Designing a minibinder against Immunity protein 35 domain-containing protein

The target is Immunity protein 35 domain-containing protein, from Gammaproteobacteria.

Target sequence: MNISQARDLVNQYLQVEEKKVNEFGCALPNYVNPNIKLVIDEKHTKTHDFGWVFYFNDKKFIETNNWEYALGGNAPIIVDKARTDLIHTGTAHPIEYYVNNYLKNGDPFKE

Starting binder sequence: QDDADVYYGNPEVLLEMSEKRVAKVVKAAEELGLDEAIARLERKLARLESNPALQDNPNLEEMKAVVRRAIEALREARQ

Predicted structure:
Amino acid sequence: MNISQARDLVNQYLQVEEKKVNEFGCALPNYVNPNIKLVIDEKHTKTHDFGWVFYFNDKKFIETNNWEYALGGNAPIIVDKARTDLIHTGTAHPIEYYVNNYLKNGDPFKE
Amino acid sequence: QDDADVYYGNPEVLLEMSEKRVAKVVKAAEELGLDEAIARLERKLARLESNPALQDNPNLEEMKAVVRRAIEALREARQ
Repeated sequence: MNISQARDLVNQYLQVEEKKVNEFGCALPNYVNPNIKLVIDEKHTKTHDFGWVFYFNDKKFIETNNWEYALGGNAPIIVDKARTDLIHTGTAHPIEYYVNNYLKNGDPFKE
Repeated sequence: QDDADVYYGNPEVLLEMSEKRVAKVVKAAEELGLDEAIARLERKLARLESNPALQDNPNLEEMKAVVRRAIEALREARQ
């Protein structure tokens, strides 16, 4: 799997996930955020020998850096070149914690 | 350290964001109506409970408790 294929896999997941996030709905001060569009944060994509780490958030946050648009519960996604599925991480630790656990134990959440 | 880790890998920031957003829904309850405000908070609680990315987060139970207290307060105001 190359990076273009990995990016396509992540984007297919994000299209499904953004529908779920939009159903959540939240009032924001001074504006309503009625249409969250989940996009890959390309400037933060990390490359490793085994594959990539993709970050994602609402397009409005990525474009403006305004934290009012930031989603907080959307952990980075690992893609391994040798696999065909997404490897999800958590929000409690820096990404290196989850990558190291994955490489050691095959599970981002297992120390 | 990548500046992305400020938002994704920081449980204190996530708790603060959650508390502020709950407070905004409660403040907006007069405009939304009590039923809609409660419904939004109920959906937020369900998301907190079901989101795999949050299940190792040390502040998850506090985040859920903040939401539950807000729902209770709005339900009492509705009576």

All structures and binding outcomes here are computed predictions, not measurements.

1. Problem: How does the starting binder, the first parent, respond to D5F+L32V+P52L? Solution: It becomes a far poorer predicted binder, with no reliable placement on the target. Binder D5 lay against target P94, near the like charge of target E96, while binder L32 and P52 had no stable contacts. Any relief of charge repulsion is apparently outweighed.

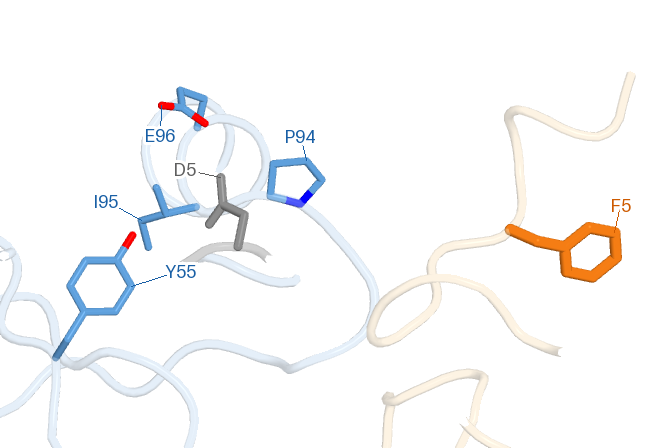
D5F overlaid on the parent's pose, with the old side chain gray, the new one orange, and target Y55, P94, I95 and E96 blue. These views use one predicted model apiece and draw its polar contacts as dashes; the text counts only contacts that most of the models share.

2. Problem: What does A4S+R40K+R47I do? Solution: The variant is a far poorer predicted binder, and its position is uncertain. In the parent, A4 rested on target Y55, and R47 formed a salt bridge with target E17. Isoleucine cannot make that bridge, which may contribute.

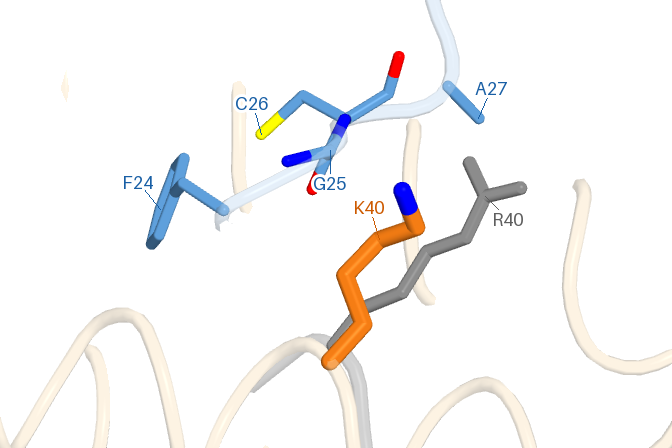
R40K overlaid on the parent's pose, beside target C26 and A27.

3. Problem: How does A4Q+V6Y+K44E+A53N fare? Solution: It is a better predicted binder and becomes the parent. Binder Q4 still meets target Y55 and adds hydrogen bonds to target D41 and H44. Binder N53 keeps alanine's backbone bonds to target T91, while reaching target A75 and the T89 backbone. Binder E44 settles against target L28, and binder Y6 finds no lasting partner. The amides plausibly help by reaching polar groups that alanine cannot, though no mutation is isolated.

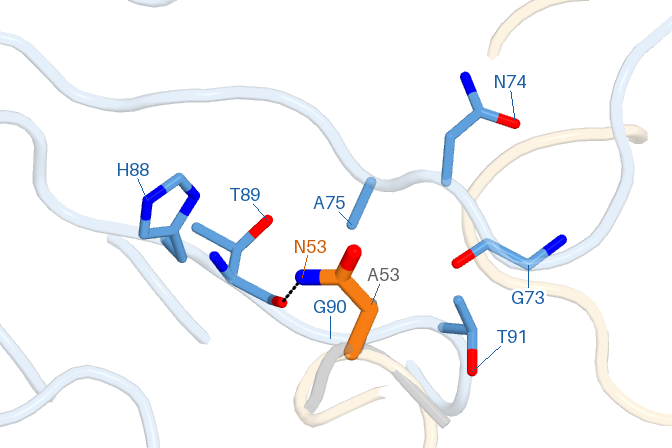
A53N with target A75, T89 and T91.

4. Problem: What follows from L32Q alone? Solution: A better predicted binder results, and it is the new parent. Binder L32, in helix 2, lay against target Y31, whereas glutamine holds no consistent contact. Binder L14 gains target G73, and binder N10 loses a backbone bond to target T91. These contacts do not clearly explain the gain.

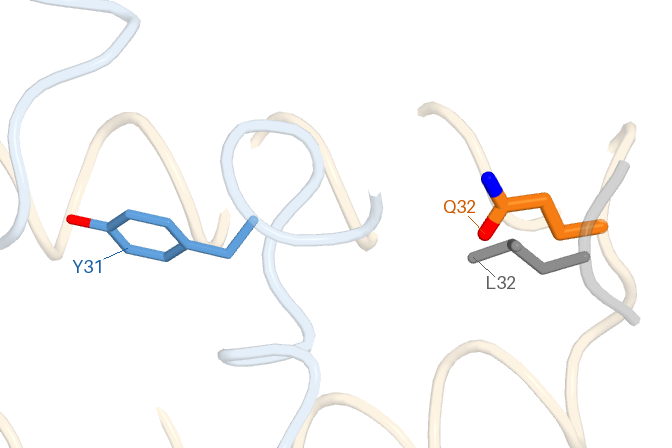
L32Q beside target Y31.

5. Problem: How does G9S+V22T+K24L+R40L compare with this parent? Solution: It is a much poorer predicted binder. Binder L40 extends its packing from target A27 to F24 and L28, but binder L24 gives up the salt bridge to target E68. Binder S9 puts a side chain against target H93. Lost charge pairing or crowding could be responsible.

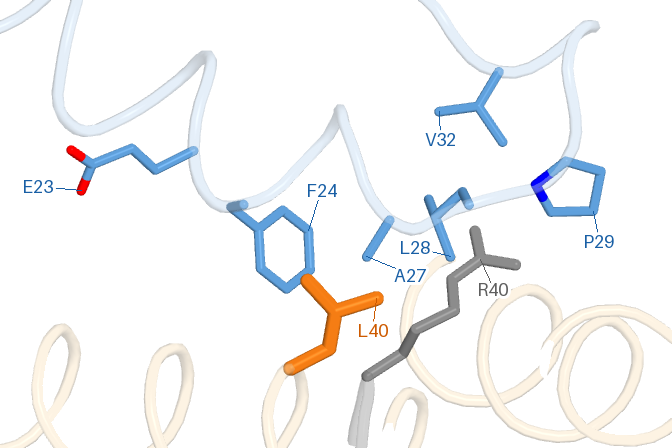
R40L with target F24, A27 and L28.

6. Problem: What is the effect of Q4A+M17Q+K24D+E44L? Solution: These mutations yield a far poorer predicted binder. Binder A4 lacks the hydrogen bond to target H44, and binder D24 trades the bridge to target E68 for contact with target N30. Binder R21 also releases the target backbone at W67, E68 and A70. Reversing a charge beside an acidic partner may unsettle this patch.

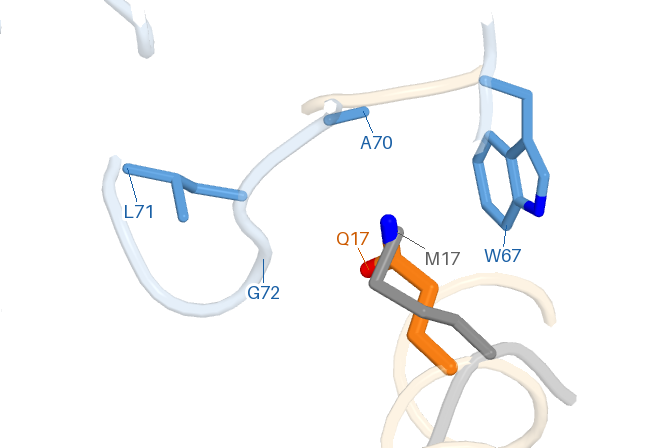
M17Q with target W67, A70 and G72.

7. Problem: What does E44L do by itself? Solution: It makes a poorer predicted binder. Binder E44, in helix 3, leaned on target L28, but leucine finds no stable contact. Binder R21 also loses target L28 and its bond to the target E68 backbone. A hydrophobic neighbour evidently does not guarantee that a hydrophobic replacement will pack.

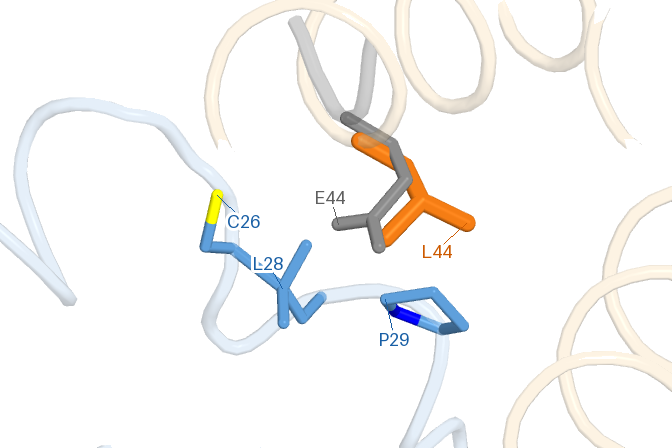
E44L with target C26, L28 and P29.

8. Problem: Where does Y7L+E44Q+L54F stand? Solution: It is a comparable predicted binder, so the parent stays. Binder L7 adds target F61 to its W67 contact, and binder F54 adds target G73 to T91. Binder Q44 leaves target L28, and binder R21 loses some bonds to the target backbone. Gains and losses may cancel.

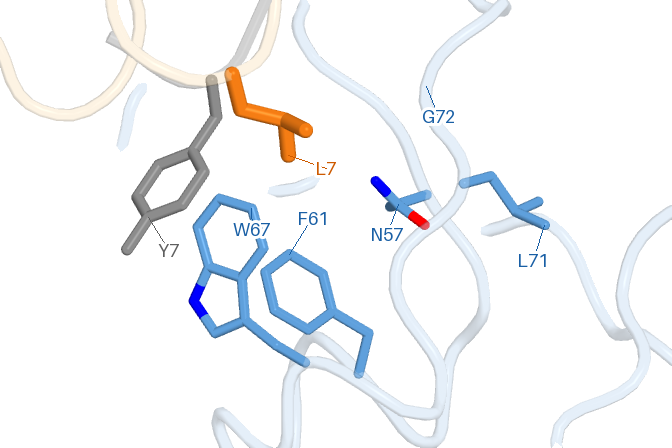
Y7L with target F61 and W67.

9. Problem: What happens with D5F+R21V+E44M+N51Q? Solution: The result is a far poorer predicted binder. Binder R21, in helix 2, bonded to the target backbone at W67, E68 and A70. Valine, short and without side-chain donors, only rests on target P29. Binder F5 and Q51 also forfeit bonds to the target backbone at I95 and G73, respectively, so the damage may be shared.

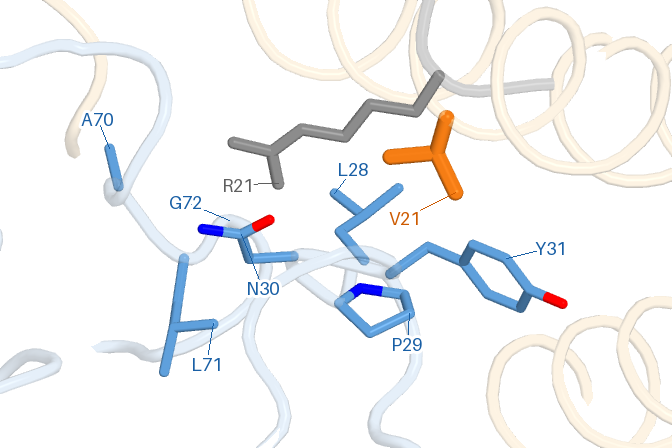
R21V with target L28, P29 and A70.

10. Problem: How does R21Y+N53R+D56S perform? Solution: A much poorer predicted binder, it has no dependable bound arrangement. Besides R21, it replaces binder loop residues N53, which bonded to the target T89 backbone, and D56, which bonded to target Y98. Arginine may be too long for the former role and serine too short for the latter.

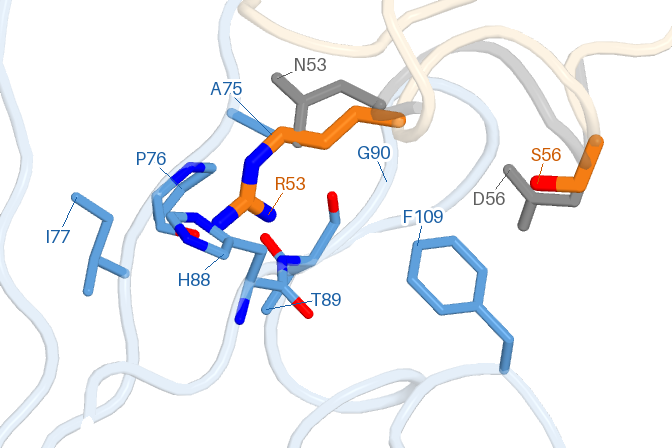
N53R+D56S overlaid on the parent's pose, near target A75, T89 and F109.

11. Problem: What comes of Q4E+D56E+N57T? Solution: This is a far poorer predicted binder that cannot be placed with confidence. Binder Q4, D56 and N57 hydrogen-bonded to target H44, Y98 and T91, respectively. The replacements are all polar, suggesting that exact reach or charge matters at one or more of these sites.

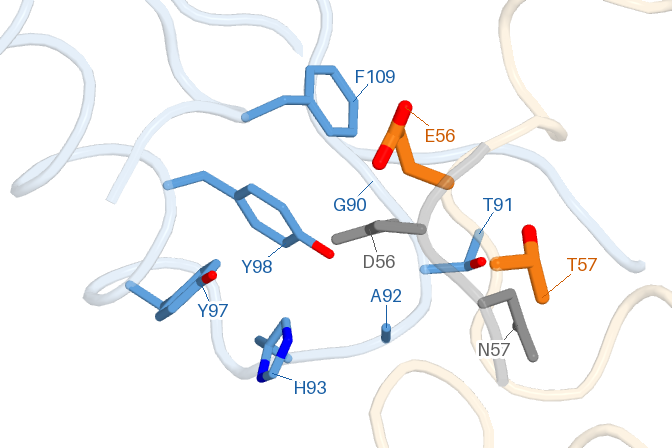
D56E+N57T overlaid on the parent's pose, near target T91, Y98 and F109.

12. Problem: What does D2E+R21E+R43E+R47P produce? Solution: It produces a far poorer predicted binder with no trustworthy fit. Binder R21, R43 and R47 all bonded to the target backbone, the latter two at F24 and G72. Glutamate side chains cannot donate such bonds, and proline may also distort helix 3.

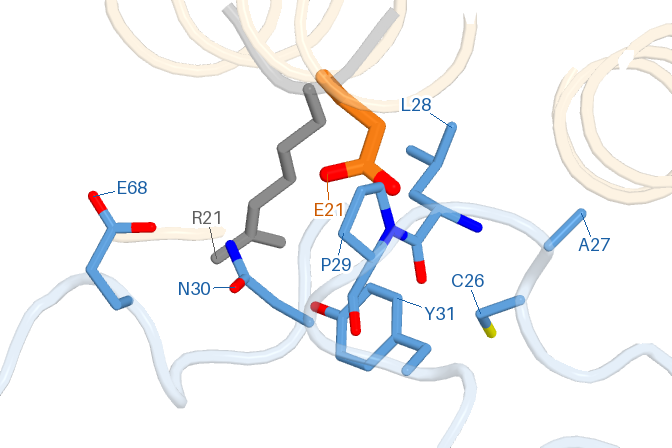
R21E overlaid on the parent's pose, near target L28, Y31 and E68.

13. Problem: How does G9N fare alone? Solution: This single mutation gives a far poorer predicted binder. Binder G9, in helix 1, only grazed target T91 through P94. Asparagine bonds to the target backbone at G90 and H93, but binder Q4, D5 and R21 lose bonds to target H44, I95 and E68, respectively. A side chain here probably displaces the binder, which also fits the earlier G9S variant.

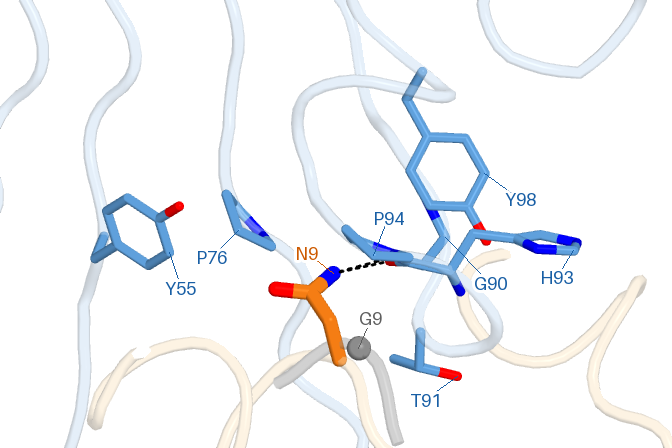
G9N with target G90, H93 and P94.

14. Problem: What follows from P11A+R21M+N57A? Solution: The variant is a much poorer predicted binder, with unresolved binding geometry. Binder P11 had rested on target A92, and binder N57 had bonded to target T91. Methionine might mimic the packing of binder R21 on target L28, but not its hydrogen bonds.

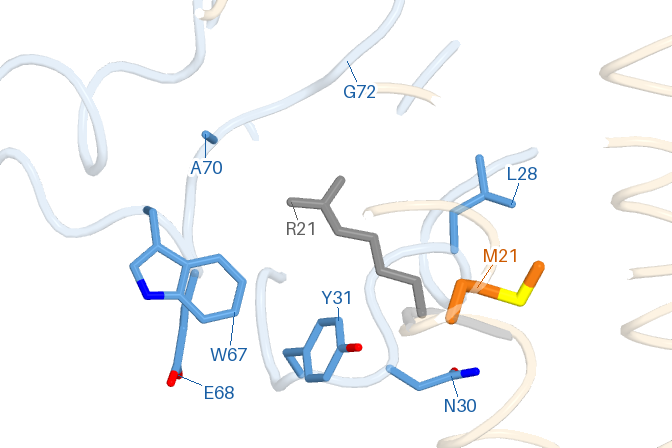
R21M with target L28, W67, E68 and A70.

15. Problem: How does V13A+R40K+L41F+E44N compare? Solution: It is a far poorer predicted binder and lacks a convincing placement. Binder R40 and E44 sat against target A27 and L28, while binder V13 and L41 had little or no contact. Either the interface or the binder's own packing could be disturbed.

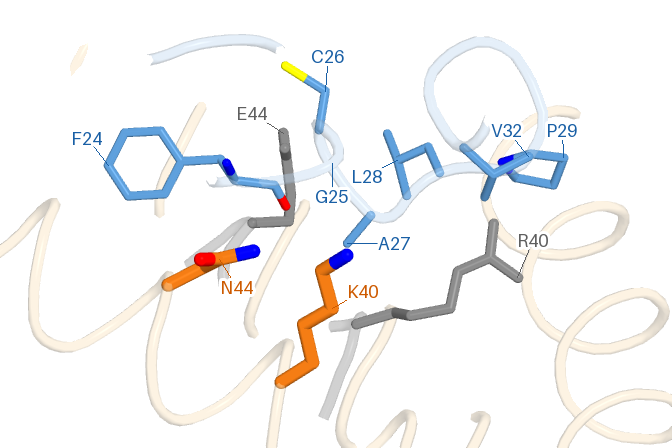
R40K+E44N overlaid on the parent's pose, beside target A27 and L28.

16. Problem: What is the effect of R21F+N53L+D56I? Solution: A far poorer predicted binder emerges, without a credible complex. These hydrophobic side chains cannot reproduce the parent's bonds to the target backbone around E68 and at T89, or to target Y98. Those polar links probably matter, though their separate shares are unknown.

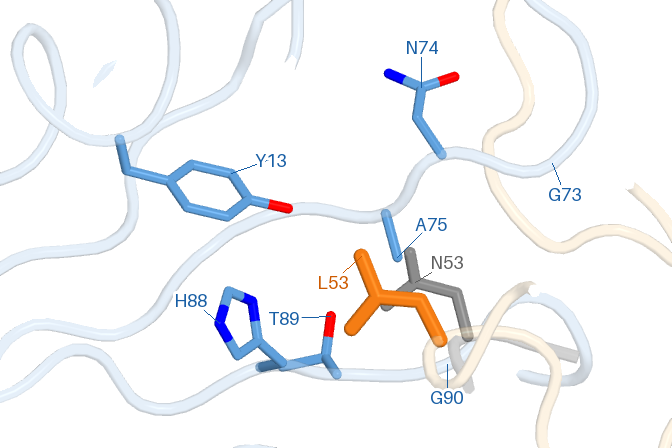
N53L overlaid on the parent's pose, near target A75 and T89.

17. Problem: Where does D5E+Y7I+E44A stand? Solution: It is a poorer predicted binder than the parent. Binder E5 leaves target P94 and I95 for a salt bridge with target K46. Binder I7 meets target F61 and W67, and binder A44 shifts from target L28 to P29. The new contacts seem not to repay those surrendered.

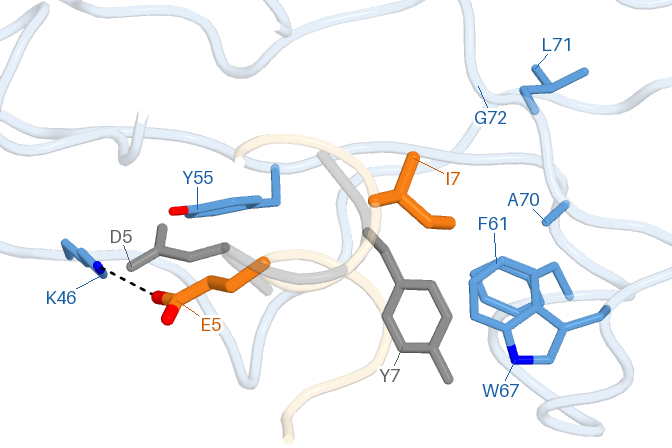
D5E+Y7I with target K46, Y55, F61 and W67.

18. Problem: What happens with L14K+R21N+N51H+Q55K? Solution: The design becomes a much poorer predicted binder. Binder K14 adds hydrogen bonds to target L71 and N74, but binder H51 loses the bond to target G73. Binder N21 turns to target Y31, probably being too short to reach the backbone that arginine held.

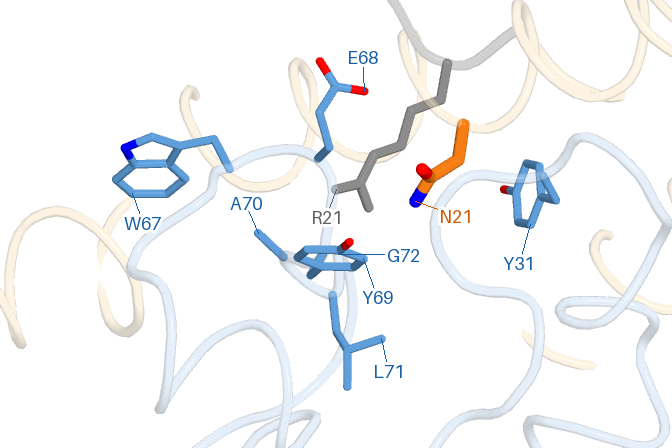
R21N with target Y31, W67, E68 and A70.

19. Problem: How does Y7W+S18V+R43S perform? Solution: It is a better predicted binder and takes over as parent. Binder W7 spans target F61 and W67, where tyrosine met only W67. Binder S43 bonds to the target backbone at G25 and C26 instead of F24. Binder V18 just brushes target L28, and binder Q32 now meets target Y31. The broader ring and the short hydroxyl side chain may both fit more closely, but neither is tested alone.

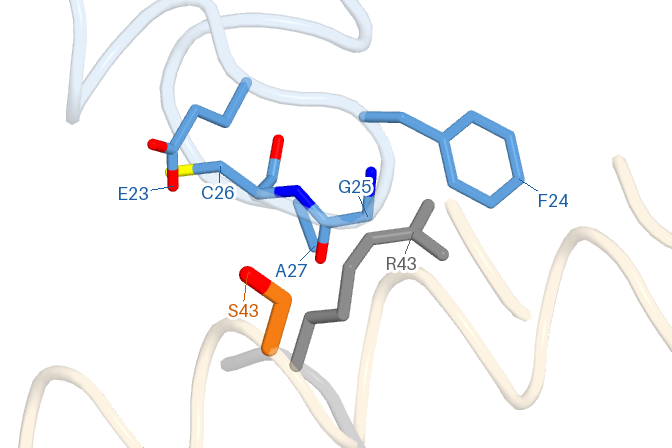
R43S with target F24, G25 and C26.

The best design is variant 19, a far better predicted binder than the start, with a confidently modelled interface. It carries A4Q+V6Y+Y7W+S18V+L32Q+R43S+K44E+A53N.

Final sequence: QDDQDYWYGNPEVLLEMVEKRVAKVVKAAEEQGLDEAIARLESELARLESNPNLQDNPNLEEMKAVVRRAIEALREARQ

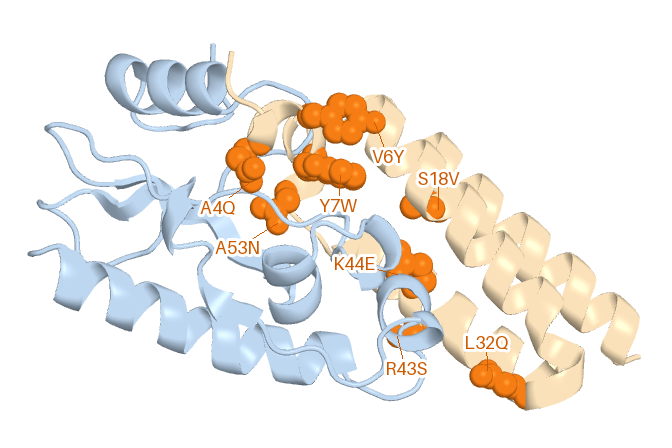
The final complex, with the target pale blue, the binder pale orange, and side chains changed from the start as orange spheres.

The predictions favor a binder that hydrogen-bonds to this target's exposed backbone while covering its aromatic side chains. In binder helix 1, that means Q4 at target H44, D5 at target P94 and I95, and a large hydrophobic residue such as W7 on target F61 and W67. Binder Y8, never varied, sits on target Y55, and position 9 is best left as glycine.

In helices 2 and 3, they favor binder R21 as a long donor to the target backbone at W67, E68 and A70, and binder K24 as a positive partner for target E68. Glutamine is preferred to leucine at 32, glutamate to leucine at 44, and serine is accommodated at 43. In the following loop, the polar binder residues N51, N53, D56 and N57 hold target G73, T89, Y98 and T91, respectively.

The predictions disfavor adding a side chain at binder position 9, removing the charge at 24, or trading the loop's hydrogen bonds for hydrophobic bulk. Every variant replacing R21 is a far poorer predicted binder, though each carries other mutations. Only positions 9, 32 and 44 are tested singly, so the other preferences remain inferences.